# Reshaping a two-helix minibinder against an LptE family protein

The target, an LptE family protein from a Nitrospinota bacterium: MARKLRAAFFLAVLFLAPSCGYRLAGQENRLPETIRTIYVSIFVNDTKEPNLELLVTNAIIEKFKHDGRLGVASAKDADSVLSGTIEKYSLEPLVYDAYNNAAKYRLRMRVKVKFEDKTGKGVLVEKSIASQWDYIVGASIIADEMSRVDAVNQASAYTGDKILGLLLEGF

The starting binder, 73 residues long: VETPEEMLDRHRQDFPLAIRFVREQYVENAKRLGISEEAMYERMEKHLPKFLARLAEKYAKRWEQFLRERERR

Here is the predicted structure of the unmutated complex.
């Protein structure tokens, strides 16, 4: 009886331990060992919407800082460079109110990114990333602008996650 | 229940707040990126008219409704 209980406890512990052995997709780093730091240049804004380049660039930097596998560094000190262009930005009305005004928008954004190895291998990744985020039109002018800016930040955070996946995980 | 005149007065007050919000966003984001103060103001001067045009277009229907209410009194 006691020996069977000890064996069952040991097997239960072993069962729990294998679940801790999984590697989450974001923990591996497939980049060459020579690439430890990244410079994120201010993205080019090729759209009519102001402020996108600052919002997108900052949101992407924050994703890299939070991830931590690549150190964010200056252009002079970094092993690699991430650059990009915001090619498209649109607000598509999804829902209309009784006065035929948009009540909900779909924000869409397309960003072309380029990742370069400064240690001699050249361009390692070049890809266009599409993102979207739906938001409710605010009741006032400022509330609506705040909601739109939040949607840009959320779409940019999605873009940052996709860039990290491409660079560190291969997808 | 908010009247049309109260709504338009609120929007008149909201417009400067929205402009201030956009300017403060530029300042905060530019500082995070190390952009010089002069380059920051140049960017704002270039972008602010586009922002105002977008807001004016977006709310043109509300202004038209206000004008119609003023004419009916």
């Amino acid at each position: 009886m006691a020996r069977k209980l000890r064996a069952a406890f040991f097997l239960a512990v072993l069962f729990l331990a294998p679940s801790c052995g999984y590697r989450l997709a974001g923990q591996e780093n497939r980049l060459p060992e020579t690439i430890r730091t990244i410079y994120v240049s201010i993205f080019v804004n090729d759209t009519k919407e102001p402020n996108l380049e600052l919002l997108v660039t900052n949101a992407i930097i924050e994703k890299f800082k939070h991830d931590g596998r690549l150190g964010v560094a200056s252009a002079k000190d970094a092993d690699s460079v991430l650059s990009g262009t915001i090619e498209k930005y649109s607000l598509e009305p999804l829902v209309y109110d009784a006065y035929n005004n948009a009540a909900k928008y779909r924000l869409r954004m397309r960003v072309k990114v380029k990742f370069e190895d400064k240690t001699g291998k050249g361009v390692l990744v070049e890809k266009s990333i599409a993102s979207q985020w739906d938001y409710i039109v605010g009741a006032s002018i400022i509330a609506d602008e705040m909601s739109r800016v939040d949607a840009v930040n959320q779409a940019s955070a999605y873009t940052g996650d996709k860039i990290l996946g491409l660079l560190l995980e291969g997808f | 229940v908010e009247t049309p005149e109260e709504m338009l007065d609120r929007h008149r007050q909201d417009f400067p707040l929205a402009i201030r919000f956009v300017r403060e966003q530029y300042v905060e984001n530019a500082k995070r990126l190390g952009i010089s103060e002069e380059a920051m103001y140049e960017r704002m001067e270039k972008h602010l008219p586009k922002f105002l045009a977008r807001l004016a277009e977006k709310y043109a229907k509300r202004w038209e409704q206000f004008l119609r209410e003023r004419e009916r009194r």

The site spans two helical stretches of the target. One offers hydrophobic I141, I142, M146 and V149 beside charged D144, E145 and R148; the other runs from E53 to E62. Loops around I42, P50 and Y99 border them.

All structures and binding effects here are computed, not measured. Each step changes the binder and is compared with the template, the best design so far.

## 1. Q65->K and E69->K

Both sit late in the binder's second helix. Q65 grazes target Y99, and E69 has no lasting contact. The pair is favored by the calculation and becomes the template.

K65 hydrogen-bonds to the backbone of target N100 and rests against N101, while K69 bonds to the A98 backbone and lies against Y99. Long, positive side chains probably suit this loop's carbonyls and nearby D97.

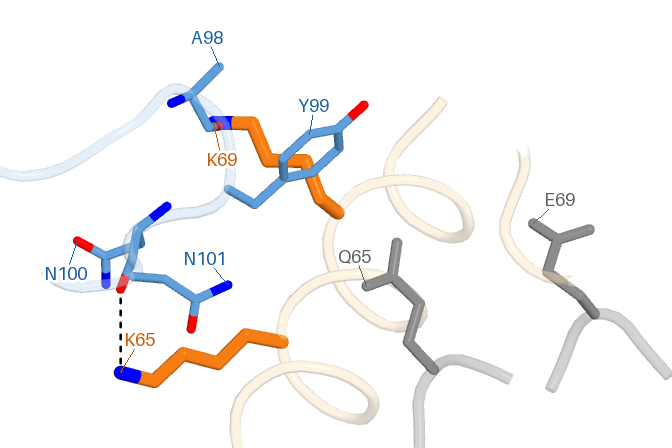
Q65->K and E69->K by target A98, Y99, N100 and N101, with the old binder overlaid on the new pose (old side chains gray, new orange, target residues blue). Each close-up shows one of several predicted models, with close polar atoms joined by dashes; the text counts only contacts that most of the models share.

## 2. N29->Q and R32->N

In the first helix, N29 touches target L54 and hydrogen-bonds to N58. R32 leans on N58 and forms a salt bridge with E62. The variant is inferior by the score and is dropped.

Q29 keeps the hydrogen bonds and also reaches L55, but N32 loses the bridge. Either change could be responsible, and the contacts do not settle which.

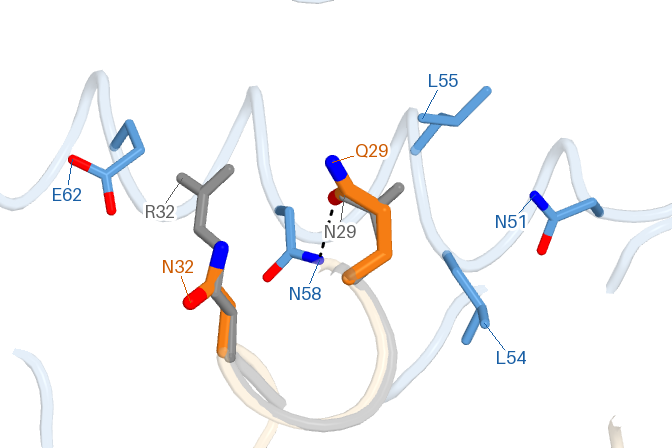
N29->Q and R32->N near target N51, L54, L55, N58 and E62.

## 3. F21->A and R62->W

F21, in the first helix, nestles among target I142, E145, M146 and V149. R62, in the second, touches N101 and bonds to the A102 backbone. Predicted binding is sharply reduced, so the template stays.

A21 reaches nothing steadily, W62 only brushes A139, and binder D14 and F15 leave I141. Uncovering the hydrophobic patch and losing a backbone bond are both plausible costs.

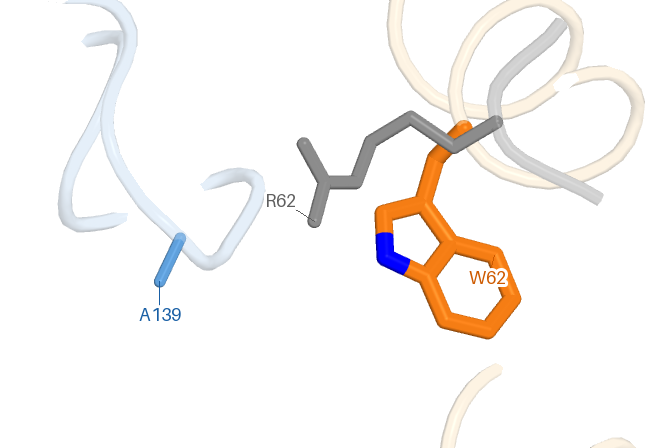
R62->W near target A139, with the old binder overlaid on the new pose.

## 4. Y26->A and F51->Q

Y26, on the first helix, lies against target N51 and L54; F51, on the second, against P50 and E145. Predicted binding is essentially unchanged, and neither change is kept.

A26 makes only faint contact, while Q51 still meets P50. Binder R54 gains a salt bridge to E145, which may offset the loss, or these rings may simply contribute little.

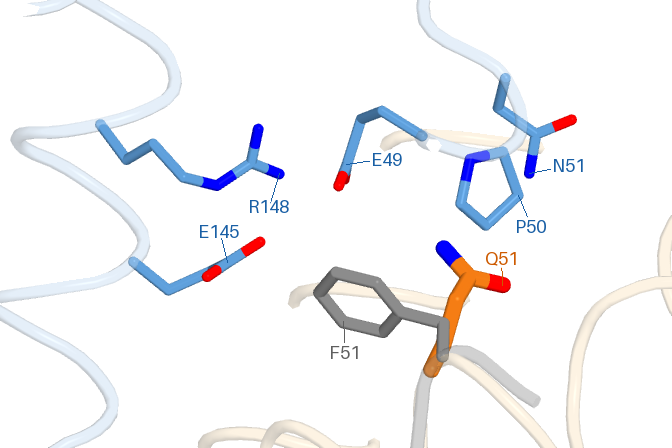
F51->Q among target E49, P50, N51, E145 and R148.

## 5. H11->I and Y26->A

H11, early in the first helix, touches target I141, and Y26 touches N51 and L54. The variant badly underperforms in silico and is discarded.

It cannot be placed reliably on the target, so there are no contacts to read. Y26->A was tolerated alongside F51->Q, which casts suspicion on I11. Isoleucine branches close to the backbone and may sit awkwardly in this helix.

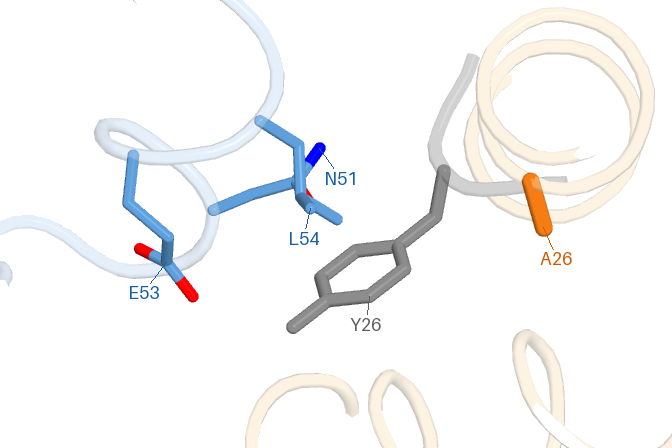
Y26->A by target N51, E53 and L54.

## 6. Y26->R and R62->Y

Y26 again gives up its ring beside target N51 and L54, this time along with R62, which holds N101 and the A102 backbone. The pair is strongly disfavored by the calculation and set aside.

No dependable binding mode emerges. Both aromatic replacements of R62 accompany large losses, suggesting that arginine's reach and hydrogen bonding matter, though neither was tested alone.

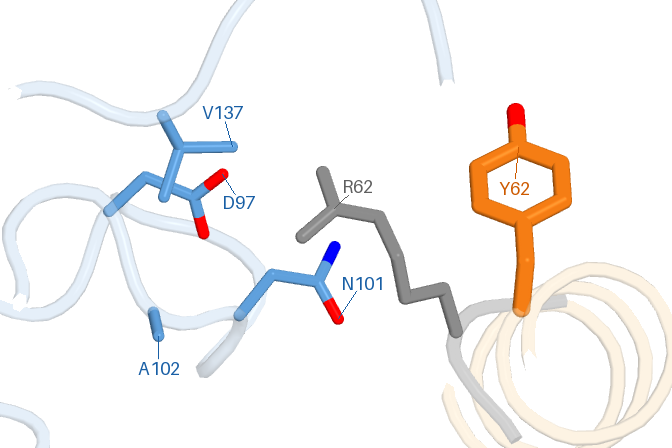
R62->Y near target D97, N101, A102 and V137.

## 7. A30->E and K58->Q

A30, in the first helix, skims target L54. K58, in the second, forms a salt bridge with D144. The result is far inferior by the score, leaving the template in place.

The model finds no convincing placement. Glutamine cannot supply K58's charge, and glutamate at 30 would bring a charge close to hydrophobic L54. Either could be harmful.

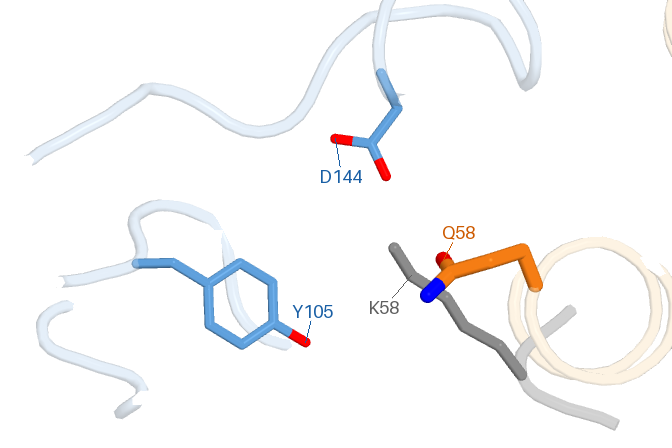
K58->Q beside target Y105 and D144.

## 8. P16->Q and R54->K

P16 lies within the first helix, with no stable target contact. R54, in the second, bonds to the backbone of target K48 and pairs with E49. This variant outperforms the template in silico and replaces it.

K54 retains the E49 bridge, and Q16 stays off the interface. Binder D14 gains contact with S140, and K58 a bridge to E145, albeit near positive R148. Removing proline may steady the helix, but the lysine could contribute too.

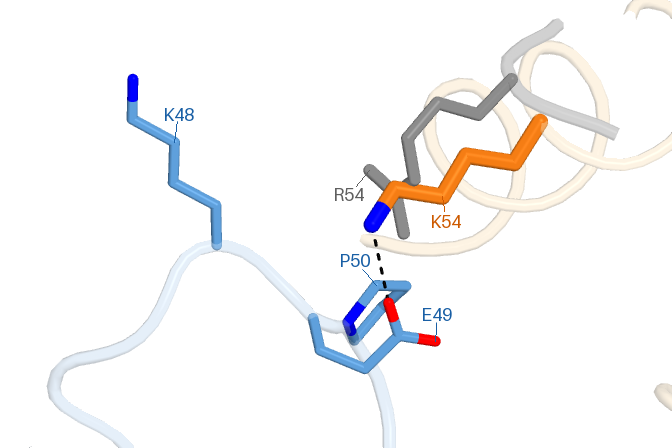
R54->K beside target K48, E49 and P50.

## 9. H11->L and Y59->A

In this template H11 has no persistent contact, while Y59, in the second helix, rests on target I141. Predicted binding is improved, and both changes are carried forward.

L11 and A59 each touch I141 only lightly, so the contacts do not explain the gain. Both residues form helices readily, which might help and would fit the contrast with isoleucine at 11.

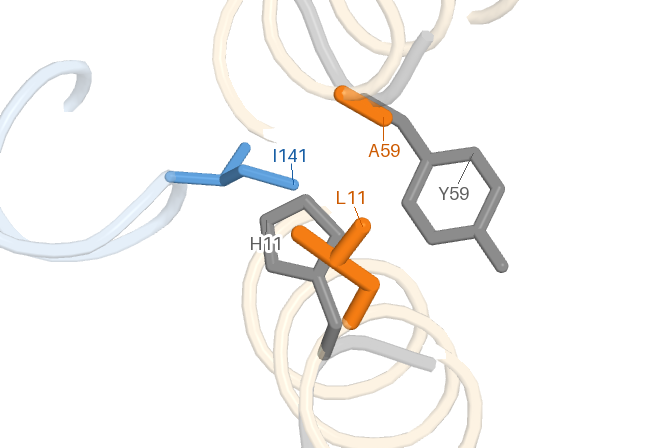
Y59->A and H11->L around target I141.

## 10. F21->W and K50->F

F21 covers target I142, E145, M146 and V149, while K50, in the second helix, grazes K48 and P50. The score is about level, and the template stands.

W21 covers the same patch, and F50 settles against E49 and P50. The added contact brings no evident benefit.

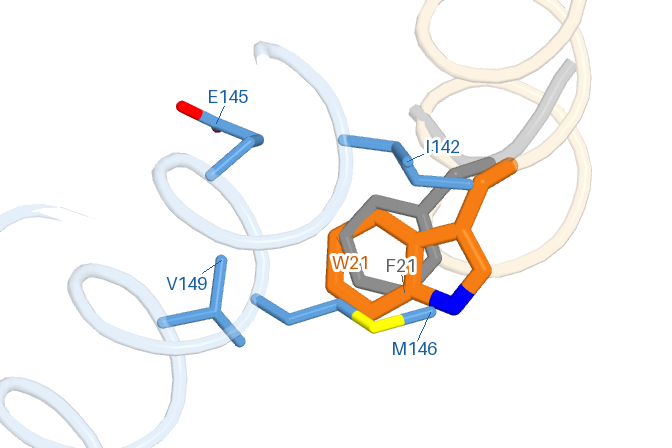
F21->W against target I142, E145, M146 and V149.

## 11. F21->W and A30->S

The same swap on F21's patch comes with a change to A30, at the edge of target L54. The calculation shows no real preference, so the template is retained.

W21 again keeps phenylalanine's partners, and S30 skims L54 as alanine did. A small polar group seems acceptable there.

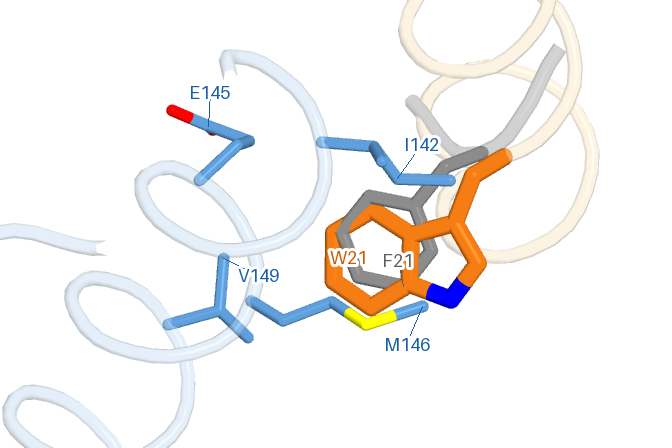
F21->W among target I142, E145, M146 and V149.

## 12. L17->A and F21->W

L17 just reaches target I142, one helical turn before F21 and its patch. Predicted binding hardly moves, and the variant is not adopted.

A17 remains marginal and W21 keeps the same neighbors. With three different partner changes giving similar results, tryptophan looks interchangeable with phenylalanine here.

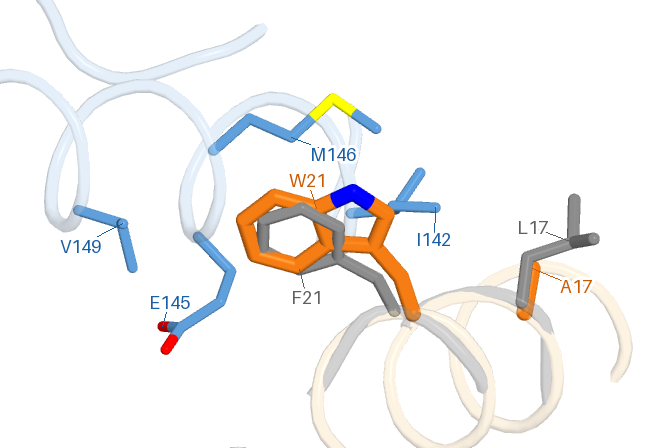
F21->W and L17->A by target I142, E145, M146 and V149.

## 13. L17->A and I35->L

L17 brushes target I142, and I35, in the loop joining the binder's helices, touches I42. The variant performs comparably in silico, and the template remains.

L35 keeps the I42 contact, while A17 stays peripheral. I42 appears content with either aliphatic shape.

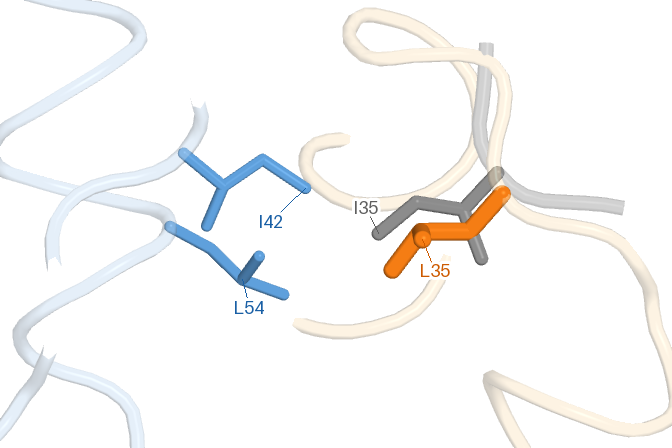
I35->L near target I42 and L54.

## 14. R32->D and K50->I

R32 touches target N58 and pairs with E62; K50 lies at the fringe of K48 and P50. Predicted binding is roughly unchanged, and neither change is taken up.

D32 loses the salt bridge, while I50 gains contact with P50. Unless these effects cancel, the bridge is dispensable, which makes Q29 a stronger suspect in step 2.

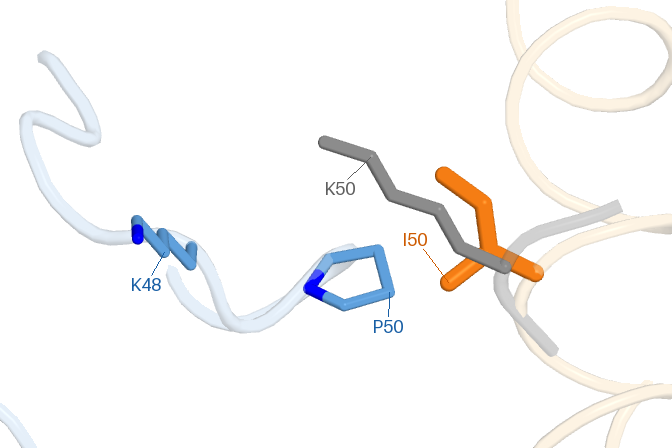
K50->I beside target K48 and P50.

## 15. D14->F and L17->V

D14, in the first helix, touches target S140 and I141 and hydrogen-bonds to the backbone of I141 and I142. L17 grazes I142. The calculation heavily disfavors the pair, and it is dropped.

F14 and V17 both meet I142, but the backbone bonds vanish, and binder A18 and V22 lose their contacts. Aspartate probably caps the exposed amide groups at the start of the target helix, which phenylalanine cannot do.

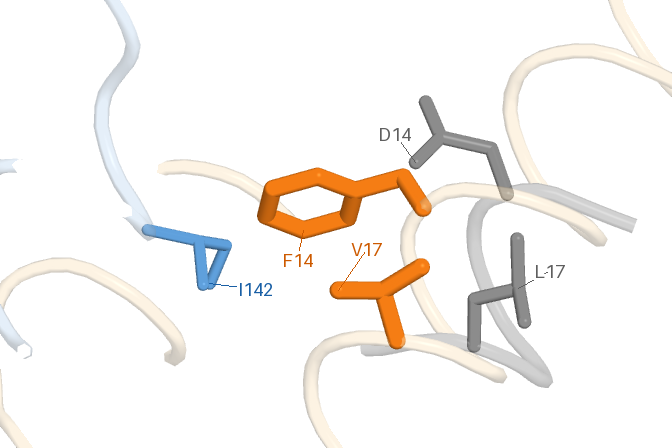
D14->F and L17->V near target I142, with the old binder overlaid on the new pose.

## 16. D14->E and A18->L

D14 bonds to the backbone of target I141 and I142, and A18, a turn along, sits against both residues. The variant is markedly inferior by the score and is not kept.

E14 preserves the charge but loses the bonds. L18 additionally reaches E145, while binder F21 loses V149 and V22 loses E145. Glutamate may be too long for the cap, and leucine may wedge the helices apart.

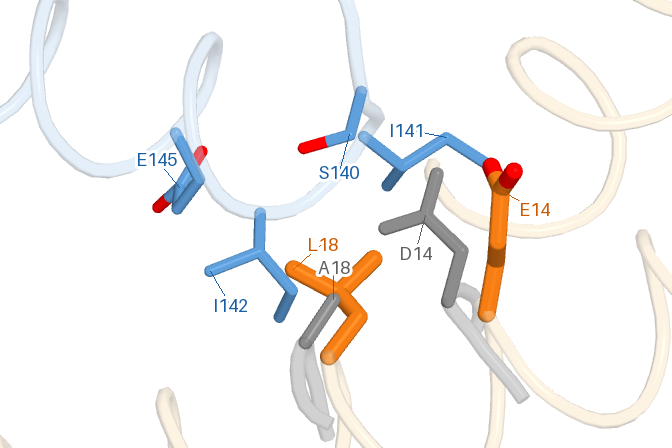
D14->E and A18->L by target S140, I141, I142 and E145.

## 17. F21->Q and K69->E

F21 spans target I142, E145, M146 and V149, and K69 lies against Y99. The pair underperforms in silico, so the template is left as it is.

Q21 reaches only I142 and M146. E69 still touches Y99, but binder R68 no longer does. Thinner hydrophobic cover and a negative charge near the D97 loop could both contribute.

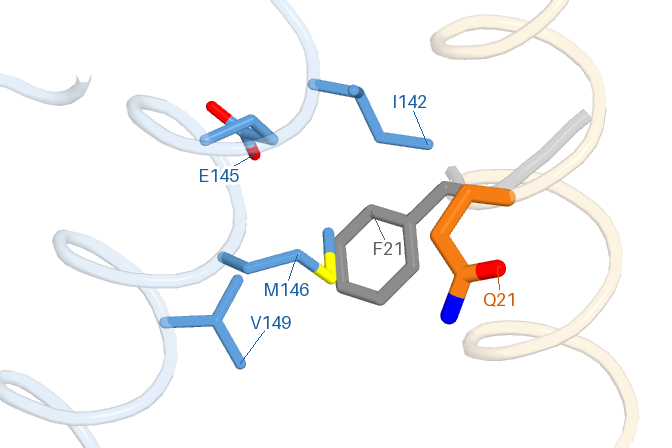
F21->Q against target I142, E145, M146 and V149.

## The resulting design

The best design overall comes from step 9 and carries H11->L, P16->Q, R54->K, Y59->A, Q65->K and E69->K. It is far superior to the start by the score, with a confidently modelled interface.

Its sequence: VETPEEMLDRLRQDFQLAIRFVREQYVENAKRLGISEEAMYERMEKHLPKFLAKLAEKAAKRWEKFLRKRERR

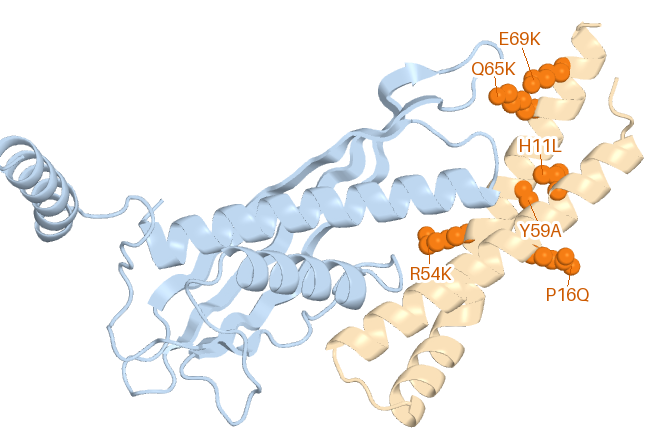
The final complex, with the target pale blue, the binder pale orange and side chains that differ from the start as orange spheres.

## What this target wants

Since changes came in pairs, single-residue lessons are inferences. On the binder's first helix, the predictions favor aspartate at 14 to cap target I141 and I142, a small residue at 18, and phenylalanine or tryptophan at 21 over I142, M146 and V149. N29 bonds to target N58, while L33 (never varied) and an aliphatic residue at 35 cover I42.

Along the second helix, they favor long, positive side chains: K54 for target E49, K58 for D144 and E145, R62 for the G138 and S140 backbone, and K65 and K69 for the loop bearing D97 and Y99. Helix-friendly residues appear to suit positions 11, 16 and 59, while 17, 32 and 50 seem permissive.

The predictions argue against replacing D14, enlarging A18, removing the ring at 21, neutralizing K58, or placing isoleucine at 11, an aromatic at 62 or an acid at 69.